# Side-chain changes in a minibinder against an NlpC/P60 protein

Target, an NlpC/P60 domain-containing protein from an Acidobacteriota bacterium (possibly just one domain): MPSSNALPASLVLLVALSLPKDTSAQVDQYFDPSVRTEAAEQLVELGLQIHKTTLDCSHFVNSLFGAIGLTYEYQPSRVLYRGTGAFRRTYRPAVGDLIVWPGHVGIVVDPEEKTFVSALRTGVKVATYTSKYWKRRGRPRFLRYRLSVTPTIGWEIAGGNESEILNKSGTN

Starting binder, 81 residues: QKKKVSLAILKFYVDEALNTYGLEKEMKEVQKVLAKIEKTGKFTFEVLEKEFEKVFKGGKADKEKIMDFVKKELKEAKKEQ

Here is the predicted structure of the unmutated complex.
């Protein structure tokens, strides 16, 4: 038998079309959780492709988020640690969450293995945030990007760019 | 595998180049160029360079720094994975 909740999707659309104009927050409550998962995976995938960078840790994560359309105003790690409107604090880290100390920030890669990626002076590195070294830096906080804070088209255009176009134009 | 990731890495390296060369003032105009190129679907270095000429007025060396940086990083990224 099909799921009854799947079939009412068209009825939900009809109700959404009849809602008052000031229901933008209600539209956000229908945000598909799979879109969040896909965005988080793209963020981590991009971060793992960058092996070296001239960016410091907080600019690195800001540029990664911006590159996939999850923009937020740049803030240093100490400000992110205290809290900003672009992120909510979570106590259950997930792929793509920020992991932040007062003086460092990275992106959670694998919450089960407790790994994260960040920009260090020695390059872009994956590390375990429960290691002795990282425990000494203090207790980190985990921050989750608020998808409803900055509606972005970037994650909706996942098929809009061809990597082959960069290959074709490499001639000079 | 994802075409979005390929555009994303271009955006990342452009942003990194601006930061590296102290050209953060041009960030907003560069972002407009990237959005324009994304919308038109013409992601060639020739197109990118022509648009950057408009952004880096009087700064031909600045444009060349950005273009050289991005080309180098994309070549390195393509070579690996």

The binder's first helix lies across a hydrophobic patch formed by target Leu46, Ile50, Leu55, Phe60, Leu64 and Ala67. Alongside runs a target loop carrying Thr53 and Thr54. All structures and binding effects here come from computation, not measurement. Each mutant is built on and compared with the reference, the best design so far.

## Glu16Leu/Glu38Lys

This pair makes the modelled interaction much weaker, leaving no reliable pose. In helix 1, Glu16 hydrogen-bonds to target Thr53 and Thr54, including the latter's backbone, which a leucine side chain cannot do. Glu38 in helix 2 only grazes the target, so position 16 is the likelier cause.

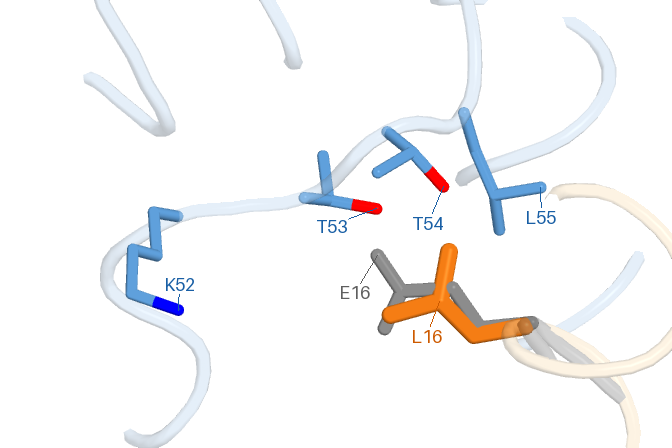
Glu16Leu on the reference pose near Thr53, Thr54 and Leu55, with the old side chain gray, the new one orange and target residues blue. Throughout, dashed lines are the polar contacts of just the one model drawn; the discussion ignores those that don't recur across predictions.

## Lys3Pro/Val5Ile

The modelled interaction is essentially unchanged, and the reference stays. In the N-terminal loop, the larger Ile5 reaches target Glu45 and Leu46, while Pro3 makes no lasting contact. Binder Ile9 slips off target Ile50, perhaps cancelling any gain.

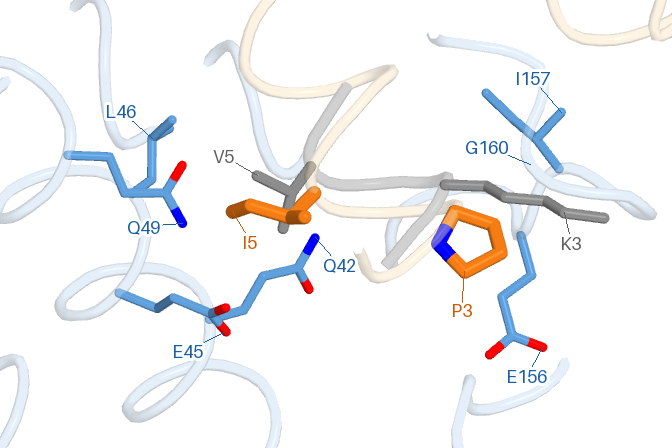
Val5Ile and Lys3Pro, with target residues including Glu45, Leu46 and Gln49.

## Ala8Asn/Ile9Glu

Here the modelled interaction weakens sharply and the binder docks differently. Asn8 keeps target Leu46 but loses Ala67, and Glu9 trades Leu46 and Ile50 for Gln49. Two polar groups on this face of helix 1 probably suit the hydrophobic patch poorly.

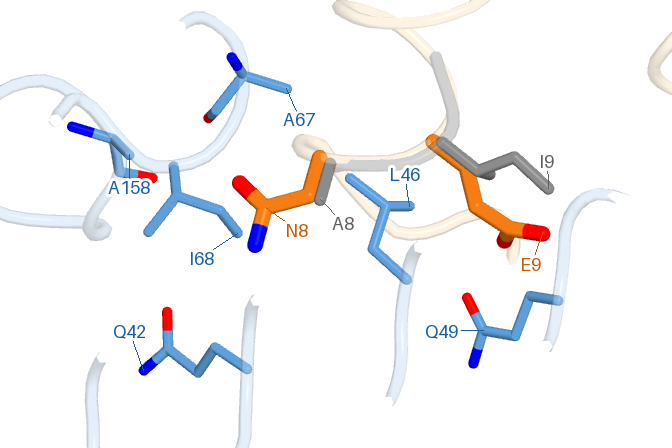
Ala8Asn and Ile9Glu near target Leu46, Gln49 and Ala67.

## Glu16Gln/Phe43Trp

A much weaker modelled interaction follows. Gln16 still bonds to target Thr53 but loses both hydrogen bonds to Thr54. In a binder loop, Trp43 gives up the phenylalanine's packing on target Asn161 and Ile165. Either loss could contribute.

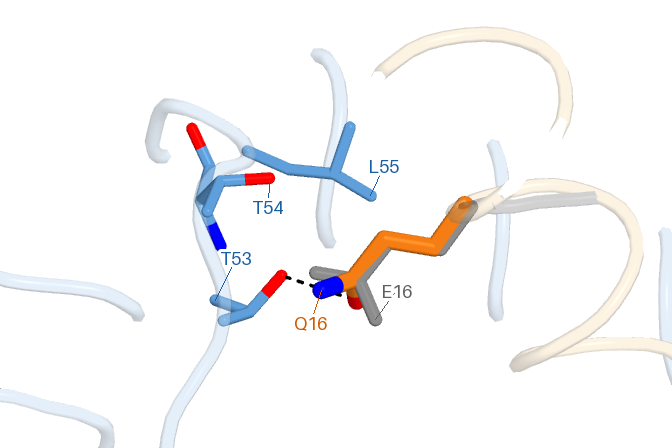
Glu16Gln beside target Thr53, Thr54 and Leu55.

## Phe12Leu/Asp15Met

The modelled interaction falls off steeply. Phe12 sits amid target Ile50, Leu55, Phe60, Ser63 and Leu64; the smaller leucine picks up Leu46 and Ala67 but misses Leu55 and Phe60, suggesting that it underfills the pocket. Met15 also forfeits the aspartate's hydrogen bond to target Ser63.

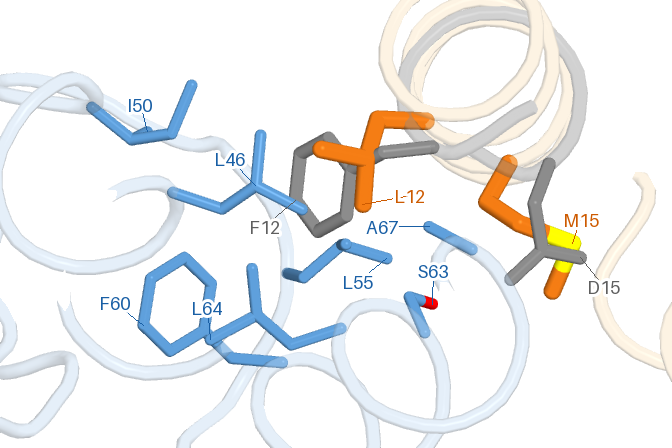
Phe12Leu and Asp15Met, with target residues including Leu55, Phe60 and Ser63.

## Ile9Leu/Phe43Ile

The modelled interaction gets stronger, and this mutant becomes the reference. Leu9 keeps target Leu46 but not Ile50, and Ile43 has no persistent contact in the shifted pose. These contacts do not explain the gain.

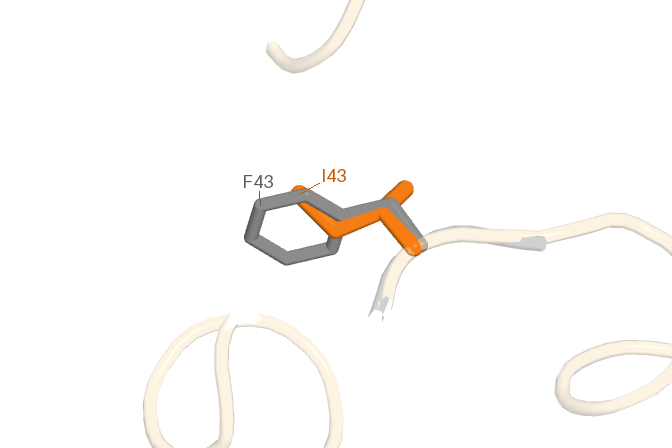
Phe43Ile, with no target residue close enough to draw.

## Lys11Met/Glu16Asp

With these changes the modelled interaction is far weaker, and no dependable pose emerges. Lys11 in helix 1 had rested on target Ala67. Aspartate preserves the charge at 16 but is one carbon shorter, so it may fall short of the target threonines.

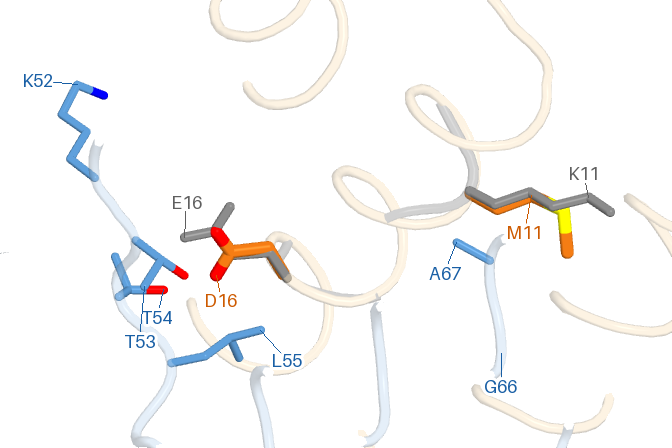
Glu16Asp and Lys11Met on the reference pose, near target Thr53, Thr54 and Ala67.

## Glu16Lys/Asn19Glu

This mutant greatly weakens the modelled interaction and cannot be placed with confidence. Lysine replaces a hydrogen-bond acceptor with a positively charged donor, probably a poor partner for the threonine loop. Glu19 puts a charge where asparagine packed on target Leu55.

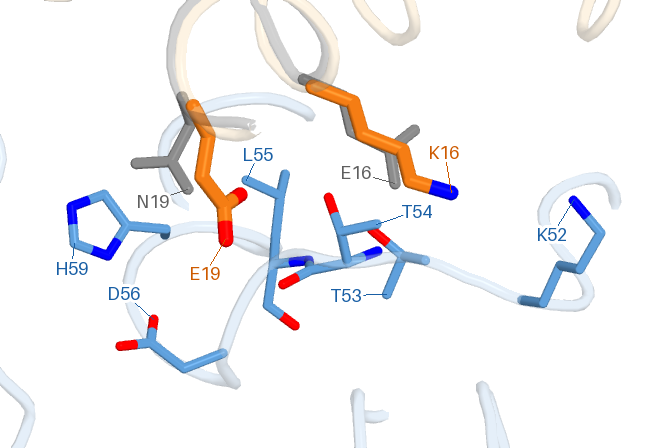
Glu16Lys and Asn19Glu on the reference pose, near target Thr53, Thr54 and Leu55.

## Asp15Phe/Glu16Tyr

The modelled interaction holds about level, so neither change is kept. Tyr16 reproduces the glutamate's hydrogen bonds, suggesting that charge is dispensable there. Asp15 now only brushes target Ser63, whereas Phe15 covers Ser63, Gly66 and Ala67. Possibly offsetting this, binder Leu9 and Thr20 lose their target contacts.

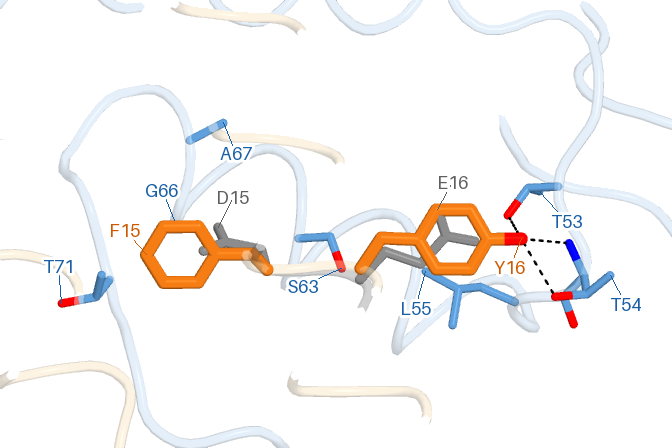
Glu16Tyr and Asp15Phe, with target residues including Thr53, Thr54, Ser63 and Ala67.

## Glu16Gln/Lys28Gln

The result is a far weaker modelled interaction. Position 28, in helix 2, has no stable target contact before or after. Gln16 bonds to both target threonines but again misses the Thr54 backbone, which points to that bond as the important one.

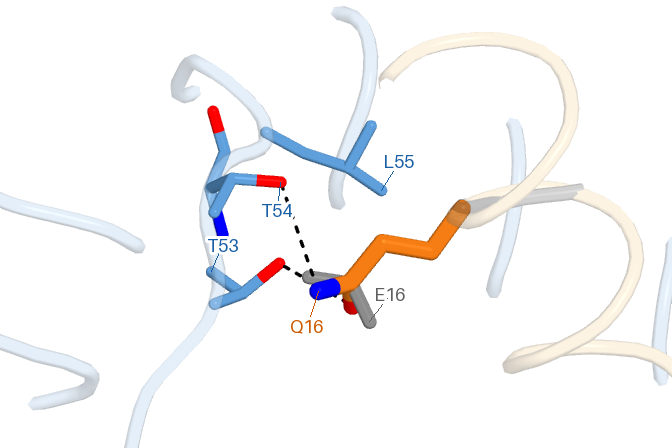
Glu16Gln next to target Thr53, Thr54 and Leu55.

## Lys11Arg/Tyr13His

This pair strengthens the modelled interaction and is carried forward. Arg11 keeps target Ala67 and adds Trp155, whose ring suits a flat guanidinium group. His13 only skims target Ile50, where tyrosine packed. Binder Lys4 gains a salt bridge to target Glu164, while Glu16 loses its bond to the Thr54 side chain but keeps the backbone one.

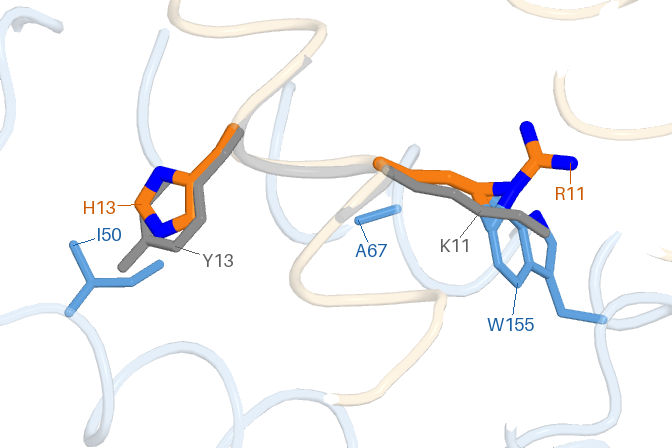
Lys11Arg and Tyr13His with target Ile50, Ala67 and Trp155.

## Ser6Arg/Arg11Gln

The modelled interaction gets weaker. Gln11 retains target Ala67 but loses Trp155, and binder Lys4 loses its salt bridge. Arg6, replacing a marginal loop serine, finds no regular partner. This fits a useful role for Arg11 without isolating it.

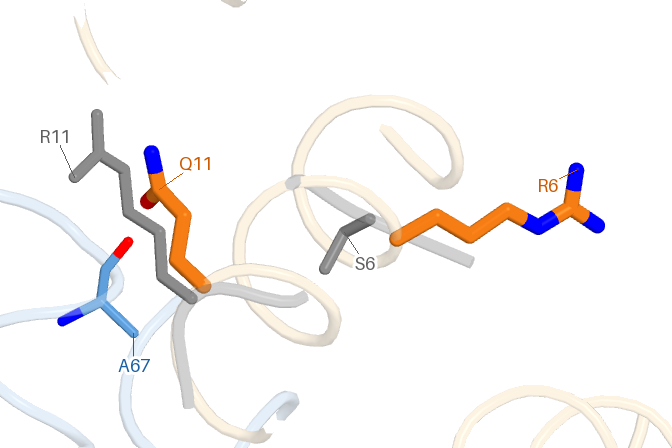
Arg11Gln and Ser6Arg, with target Ala67.

## Lys2Arg/Asp15Thr

Little happens to the modelled interaction, and the reference stands. Neither residue at loop position 2 holds on to the target, and Thr15 grazes target Ser63 just as aspartate does. The salt bridge from binder Lys4 disappears here too, so it probably matters little.

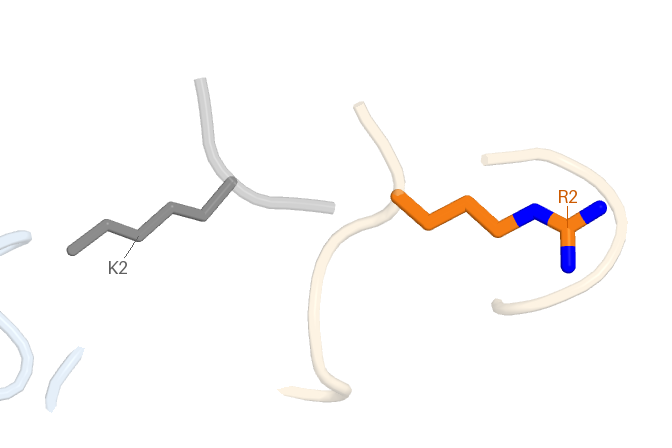
Lys2Arg, with no target residue within drawing range.

## Ala8Asn/Glu38Asp

The modelled interaction stays much the same, so this mutant is set aside. Asn8 keeps target Leu46, adds Ile68 and hydrogen-bonds to Gln42, while Asp38 bonds to target Asn161. Asparagine can thus be accommodated at 8, though the new bonds bring no net gain.

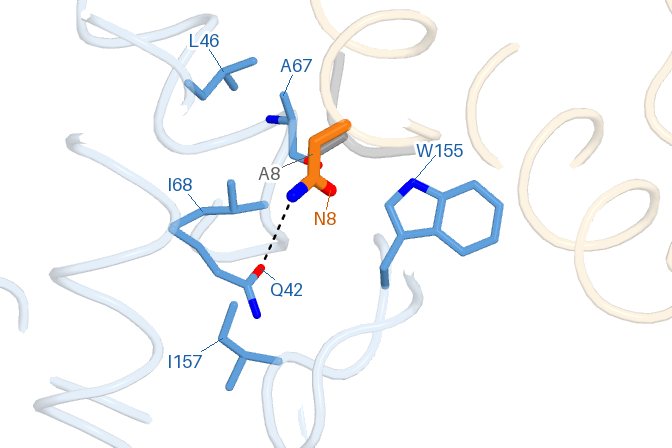
Ala8Asn among target residues including Gln42, Leu46 and Ile68.

## Ala8Asn/Thr20Glu

This combination leaves the modelled interaction much weaker, with no trustworthy pose. Since Asn8 was just tolerated, suspicion falls on position 20 in helix 1. Threonine there hydrogen-bonds to target Thr54, and a longer, charged glutamate may crowd that loop or repel binder Glu16.

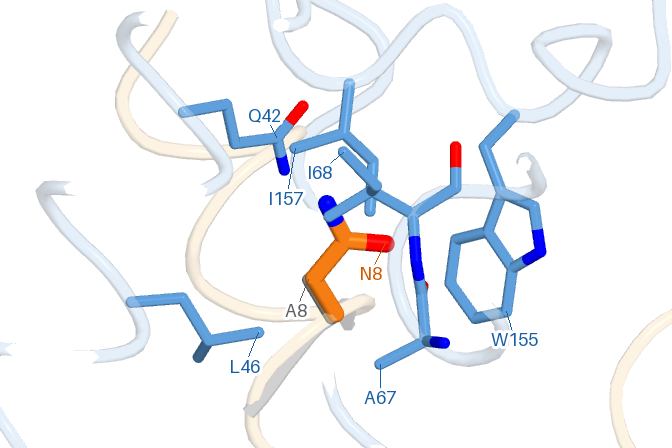
Ala8Asn on the reference pose, near target Gln42, Leu46 and Ile68.

## Asp15Tyr/Glu46Leu

A stronger modelled interaction makes this mutant the reference. Where aspartate hardly reached target Ser63, Tyr15 lies across Ser63, Gly66 and Ala67, small residues that leave room for a ring. Binder position 46, in helix 3, stays off the interface but could act indirectly: nearby Thr44 now packs on target Ile165.

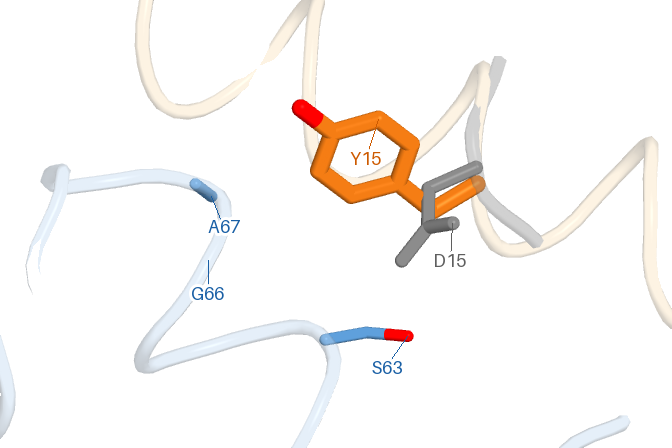
Asp15Tyr against target Ser63, Gly66 and Ala67.

## Tyr15Val/Ile43Ala

Shrinking both side chains weakens the modelled interaction. Val15 only brushes target Ser63. Ile43 has by now settled against target Ile157, which alanine scarcely reaches, and binder Thr44 loses target Ile165. Reduced packing at either position could be responsible.

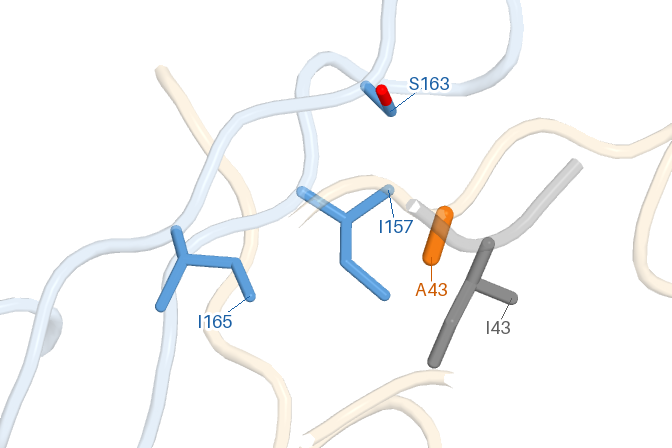
Ile43Ala near target Ile157, Ser163 and Ile165.

## The resulting design

The best design is the Asp15Tyr/Glu46Leu mutant, which also carries Ile9Leu/Phe43Ile and Lys11Arg/Tyr13His. Its modelled interaction is far stronger than the starting binder's, and its interface is predicted with confidence.

Final sequence: QKKKVSLALLRFHVYEALNTYGLEKEMKEVQKVLAKIEKTGKITFLVLEKEFEKVFKGGKADKEKIMDFVKKELKEAKKEQ

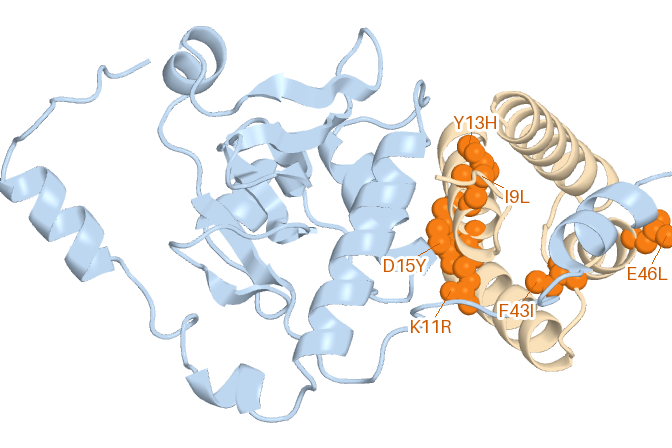
The final complex, with the target pale blue, the binder pale orange and side chains that differ from the start as orange spheres.

## What this target wants

The predictions favor a binder whose first helix joins hydrophobic packing to a precise polar anchor. Phe12 fills the pocket between target Ile50, Leu55, Phe60 and Leu64, with Ala8 and Leu9 on target Leu46. Position 16 appears to need a side chain that hydrogen-bonds to the target's Thr54 backbone, as glutamate does and tyrosine can, supported by a small polar Thr20.

Around this core, the models favor tyrosine at 15 over target Ser63, Gly66 and Ala67, arginine at 11 on target Ala67, and isoleucine at 43 against target Ile157. Because changes came in pairs, these individual preferences remain inferences.

The predictions argue against leucine, aspartate, lysine or glutamine at 16, glutamate at 9 or 20, and a smaller side chain in place of Phe12. Changes near the binder's N-terminus offer little predicted benefit.